# Side-chain changes in a minibinder against a YunG family protein

The binder covered a mixed surface on a YunG family protein from Bacillales: a helix face bearing hydrophobic and charged side chains, an adjoining loop, and an acid-rich stretch. All structures and binding effects here were computed, not measured in a laboratory.

Target sequence: MNNINHEKILKALFEAWSIESSSKWTVSNPASGQCGVTAIVIQEIFGGEIVRTKISDGAWHYYNEIHHRRYDFTESQFDVAPQYEDIRSTREEAFSDTNLDQYTYLIKSFKNALGMV

Starting 82-residue binder: VSAAAAAADATDEWSDEDLRSFLRFLYYYRYPGRSVSRLSPAEQLEFIERAIASGSAEELFGRAAPRALRRTRERLERLVRQ

This is the structural model for those sequences.
Amino acid sequence: MNNINHEKILKALFEAWSIESSSKWTVSNPASGQCGVTAIVIQEIFGGEIVRTKISDGAWHYYNEIHHRRYDFTESQFDVAPQYEDIRSTREEAFSDTNLDQYTYLIKSFKNALGMV
Amino acid sequence: VSAAAAAADATDEWSDEDLRSFLRFLYYYRYPGRSVSRLSPAEQLEFIERAIASGSAEELFGRAAPRALRRTRERLERLVRQ
């Protein structure tokens, strides 16, 4: 009933991600810079919590915990997966990594890619 | 110009870093939670050959997929020969 389909979600994210959702986007590295905005959009649609961990450059990396499972849909931007600490975070904290225009673009384009008519 | 068209034009100019990023995303798409960095170059090459045979990368990368896969295969073949 509440199963998360990784392949379907990641395919939809790949189709939705663009320079409009992150200034670091490239076709070869589409998840680059997308973690905050993606964590917010995923929580809004699928529920659960936003969580975070510190990465090697000292910045926060945001992702999701849904039904007690970790989901990092932007993990591919890293050569080596982060050391996940799953620290509870908030929409407000994750939003510091994005802006209204990027969020507005991604929520709309992701819903469209999922076929949520 | 669409993002898919721009990607197709840019693939021949991709650096080794771009090819590694492409492989990393494609592997993660197939095997969520696994890291391609744990594979040897020969194992990475085997994965790329399977992706070529299945056509699965074209669903994501469209017309850029054949060229990107070929370049990644060539890079990995050089690494395996070392």

Every change was made in the binder, and each variant was built from the current lead, initially the starting design.

## F25V and Y29K

Benchmarked against the starting design, the F25V and Y29K variant ranked far lower for predicted binding. In binder helix 2, F25 had packed against target L10, F14, W17, P30 and S76, and Y29 against target E7, L10 and K11. Without these rings, no reliable pose emerged. Lost hydrophobic packing was a likely cause, though neither change was isolated.

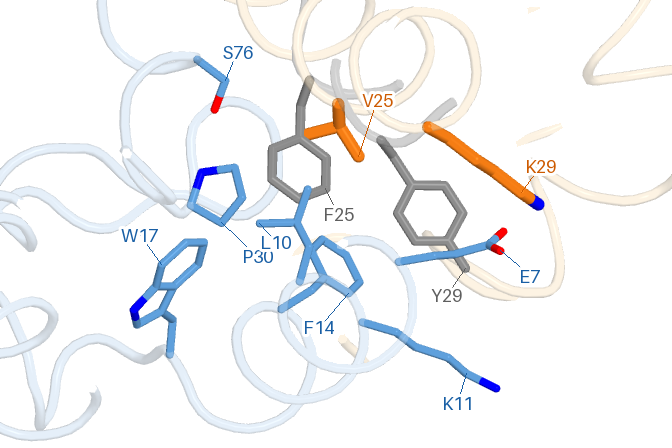
F25V and Y29K overlaid on the earlier pose near target L10, K11 and F14, with old side chains gray, new ones orange and target residues blue. These views use one predicted model apiece and draw its polar contacts as dashes; a bond that most other predictions lack is treated as absent in the text.

## S21N

With S21N, predicted affinity climbed, and the variant became the current lead. Both side chains at this helix 2 position rested against target S28 and N29. The longer amide may have suited that polar loop better, but the unchanged contacts left the gain unexplained.

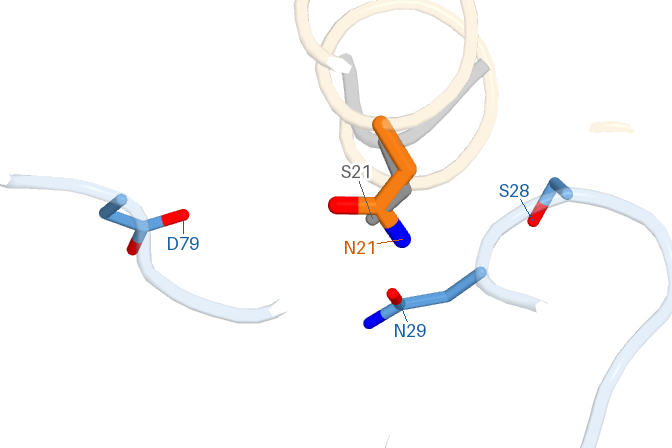
S21N beside target S28, N29 and D79.

## N21A and Y29F

Making N21A and Y29F together would probably compromise binding, so neither was kept. Binder A21 still touched target S28 and N29. Binder F29 preserved the tyrosine's packing but lacked its hydrogen bond to target E7, and binder F25 lost contact with target W17. Either missing polar group could have mattered.

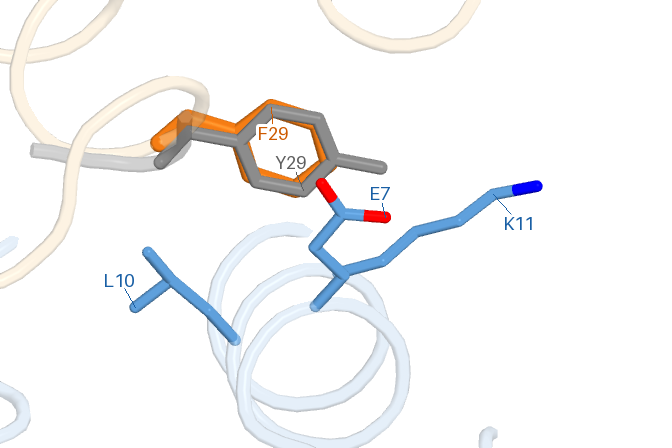
Y29F beside target E7, L10 and K11.

## S35F

In the model, S35F appeared to leave the binder much worse at binding. The loop serine had only grazed target A81, yet the variant had no dependable pose. That faint contact did not explain the drop; a bulky ring may have disturbed the loop.

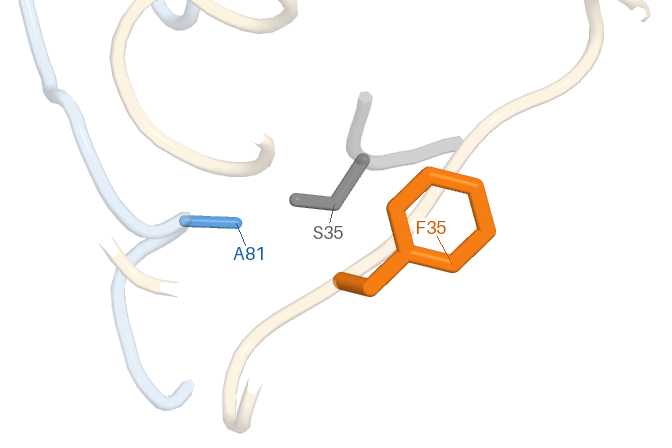
S35F overlaid on the earlier pose near target A81.

## L60E

When L60E was introduced, predicted binding declined sharply. The helix 4 leucine had packed against target K11 and F14. Glutamate stayed against the lysine but lost the phenylalanine and sat near target E7, probably exchanging hydrophobic contact for charge repulsion.

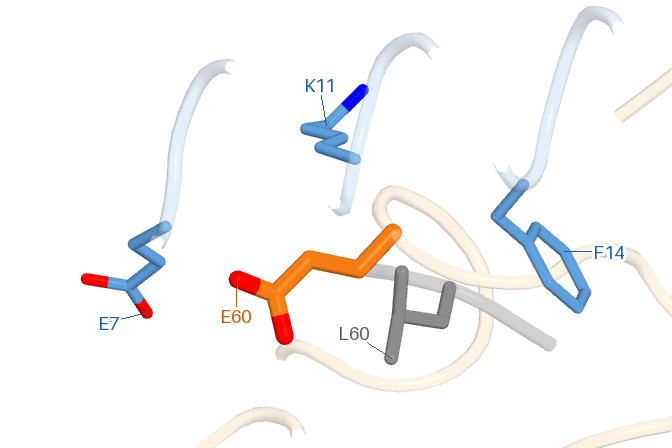
L60E among target E7, K11 and F14.

## R24G and R34E

Computed affinity following R24G and R34E turned out far lower, with no trustworthy pose. In helix 2, R24 had formed a salt bridge with target D79 and hydrogen bonds to the backbone of target S76 and F78. Binder loop residue R34 had merely brushed target E75. Losing R24 seemed the likelier cause, though glycine could also have loosened the helix, and the added acid may have been repelled.

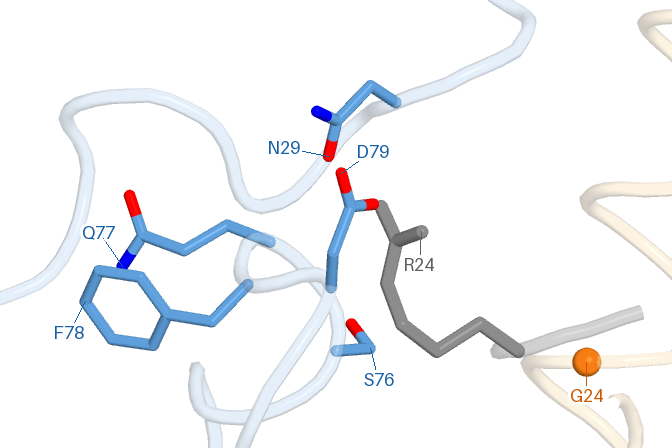
R24G near target S76, F78 and D79.

## Y29H

Against the current lead, Y29H ranked far lower for predicted binding and could not be placed with confidence. The tyrosine had hydrogen-bonded to target E7 and lain against target L10 and K11. Histidine's smaller, more polar ring presumably covered this surface poorly.

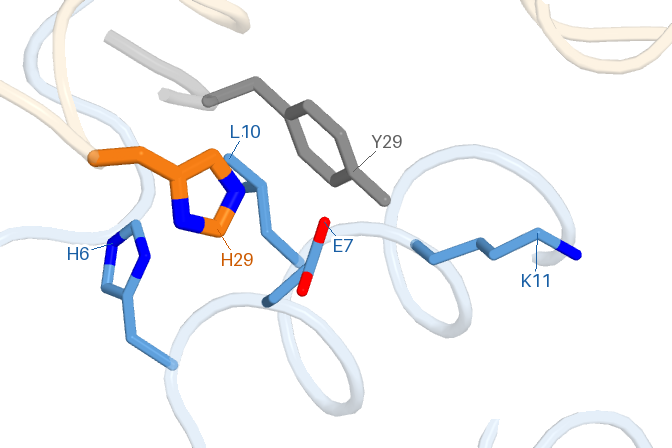
Y29H overlaid on the earlier pose near target E7, L10 and K11.

## Y28F and S37N

With Y28F and S37N, modelled affinity rose, and both were carried forward. In helix 2, F28 gave up the tyrosine's backbone hydrogen bond to target D72 and its contact with target F73, but reached target H6 while keeping L10, E75 and S76. In the binder loop, S37 had scarcely met the target, whereas N37 hydrogen-bonded to the side chain and backbone of target D79. Those bonds offered a plausible explanation, but the two changes were not separated.

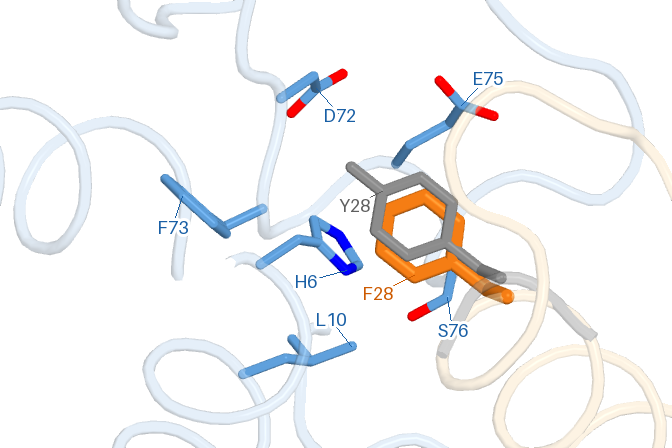
Y28F among target H6, L10, D72, E75 and S76.

## N37R

N37R would probably compromise binding severely. The asparagine's hydrogen bonds to target D79 gave way to an uncertain pose. Although arginine complemented the aspartate's charge, it may have been too long for a spot that suited a compact amide.

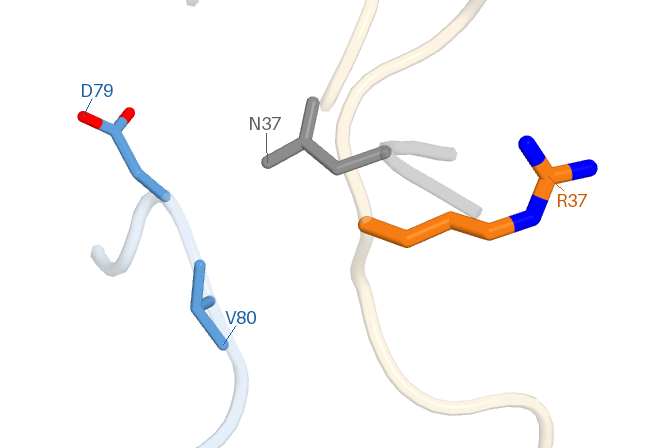
N37R near target D79 and V80.

## Y29F and F61W

Y29F with F61W appeared to leave the modelled binder better at binding, and this variant became the current lead. Binder F29 kept the packing against target E7, L10 and K11. In helix 4, W61 retained target F14 and extended to target V27. The larger ring may have supplied the gain, though it was not tested alone. Y29F had now appeared in both a loss and a gain, leaving its own effect unclear.

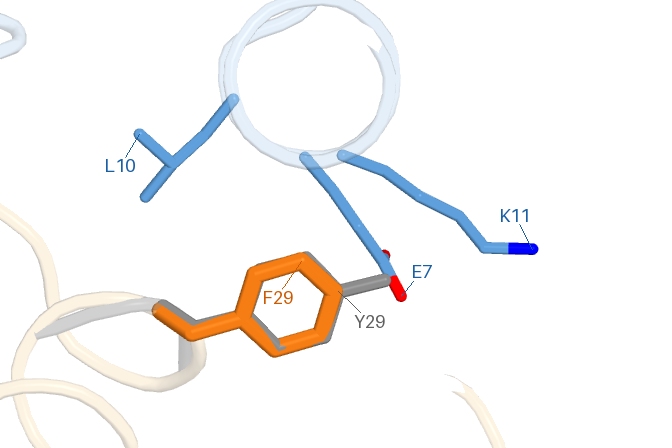
Y29F against target E7, L10 and K11.

## A3K

When A3K was introduced, predicted binding held roughly steady, and the change was not kept. The helix 1 alanine had hardly touched target W25. Lysine packed against target W25 and E15 and hydrogen-bonded to the backbone of target F14, E15 and W17. The cost of desolvating and ordering a flexible, charged side chain may have offset these contacts.

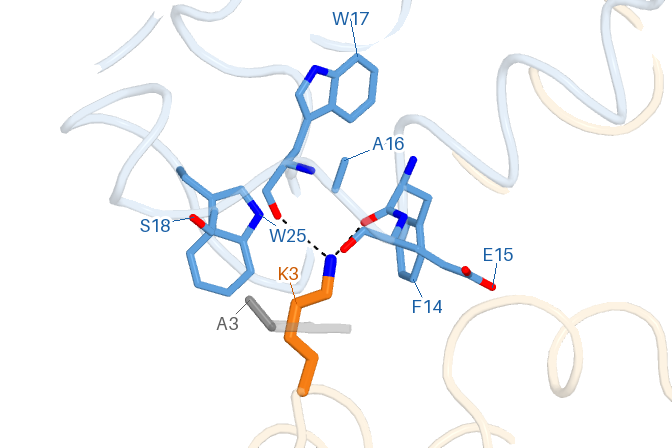
A3K near target F14, E15, W17 and W25.

## A8Y

Predicted affinity following A8Y turned out higher, making this variant the current lead. Neither residue at this helix 1 position contacted the target consistently, and binder F25 lost its contact with target P30. The contacts did not explain the gain, which may have been indirect, through the positioning of helix 1.

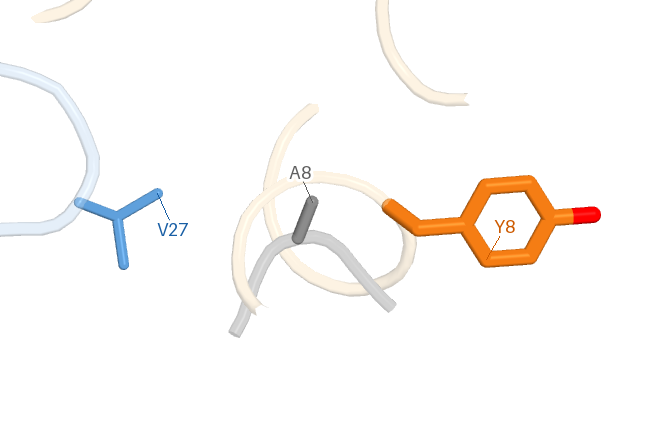
A8Y shown with target V27.

## F22M and F25Q

Compared with the current lead, F22M with F25Q ranked far lower for predicted binding. In helix 2, M22 packed against target S28, which F22 had only skimmed. Binder Q25 hydrogen-bonded to target N29 and S76 but lost the phenylalanine's contacts with target L10 and W17. Binder A3 also came away from target F14, V27 and P30. The new polar bonds seemed a poor substitute for hydrophobic packing, although F22M may have contributed.

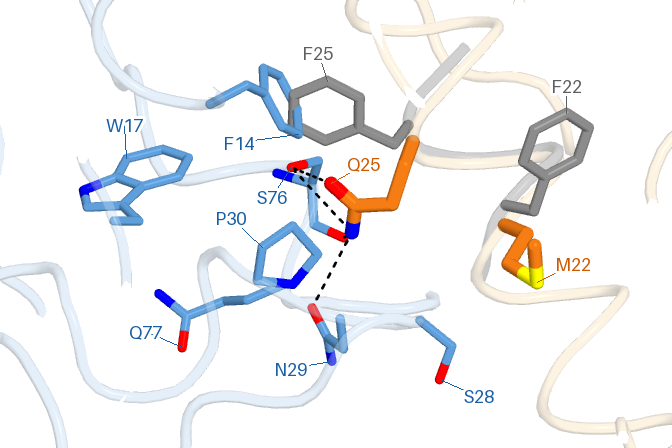
F25Q and F22M near target F14, W17, S28, N29 and S76.

## V1G and R24Y

With V1G and R24Y, predicted affinity fell steeply and no convincing pose remained. The binder's terminal valine had made only glancing contact with target W17, S18 and W25. Tyrosine could not reproduce the salt bridge from binder R24 to target D79, again suggesting that the arginine mattered, although V1G accompanied its loss.

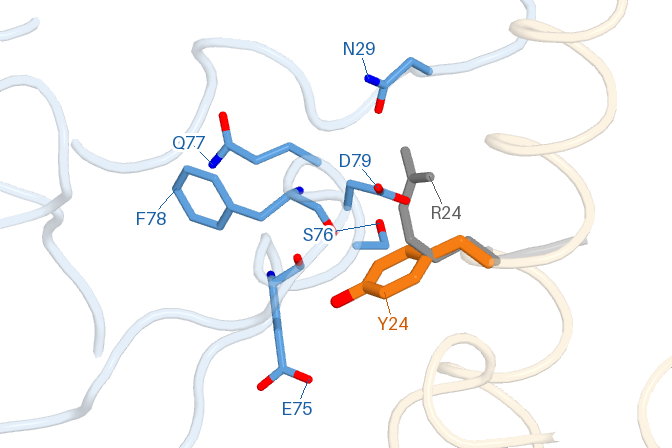
R24Y overlaid on the earlier pose near target S76, F78 and D79.

## A6S and E59V

A6S with E59V would probably weaken binding. In helix 1, serine largely lost the alanine's packing against target V27. In helix 4, valine removed a like-charge approach to target E7 and still touched target K11, but no longer complemented its charge. Either loss could have outweighed the relief from repulsion.

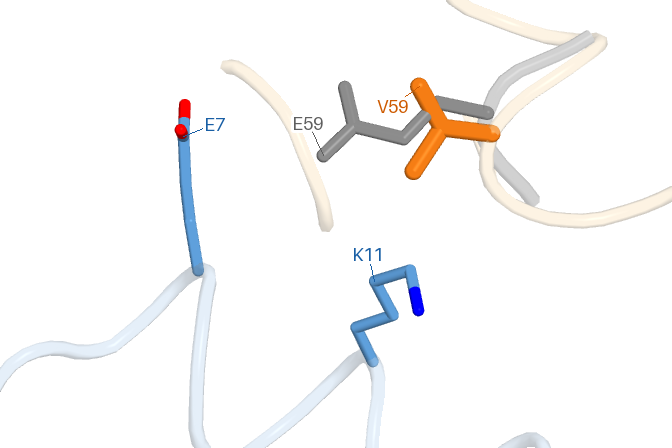
E59V near target E7 and K11.

## F25T and F28Y

In the model, F25T with F28Y appeared to leave the binder far worse at binding. Binder T25 kept target F14 but lost L10 and W17. Binder Y28 regained the backbone hydrogen bond to target D72 and lost target H6. Since earlier leads had accommodated that tyrosine, the small, polar threonine was the stronger suspect.

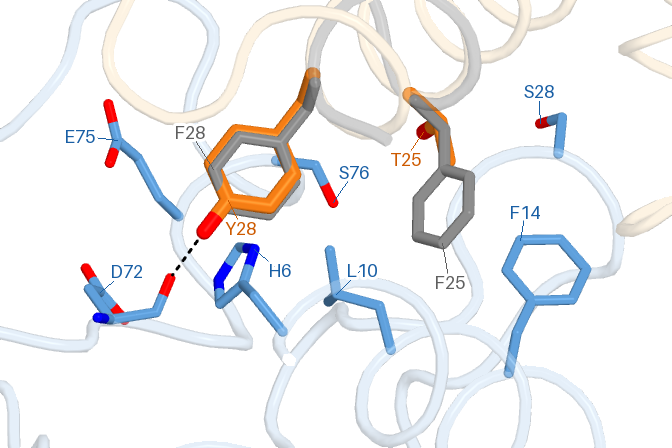
F28Y and F25T near target H6, L10, F14, D72 and S76.

## The resulting design

The best design was the A8Y variant, which also carried S21N, Y28F, Y29F, S37N and F61W. It ranked far above the start for predicted binding, with a confidently modelled interface.

Final sequence: VSAAAAAYDATDEWSDEDLRNFLRFLYFFRYPGRSVNRLSPAEQLEFIERAIASGSAEELWGRAAPRALRRTRERLERLVRQ

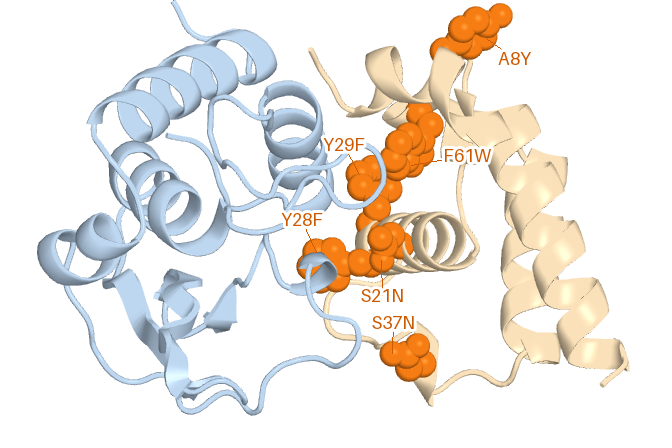
The final complex, with the target pale blue, the binder pale orange and side chains differing from the start as orange spheres.

## What this target wants

The predictions favored hydrophobic coverage of target L10, F14, W17 and V27. Binder F25 was central, flanked by F28 and F29, with L60 and W61 against target F14 and small alanines in helix 1 completing the cover. Every variant replacing F25 fared far worse, though each carried a second change.

Around that core, the predictions favored binder R24 and N37 facing target D79, and N21 beside target S28 and N29. Binder Y8 helped without steady contact.

They disfavored smaller or polar residues at binder position 25, histidine at 29, an acid at 60, loss of arginine at 24, phenylalanine at 35 and arginine at 37. Extra hydrogen bonds alone did not ensure better predicted binding.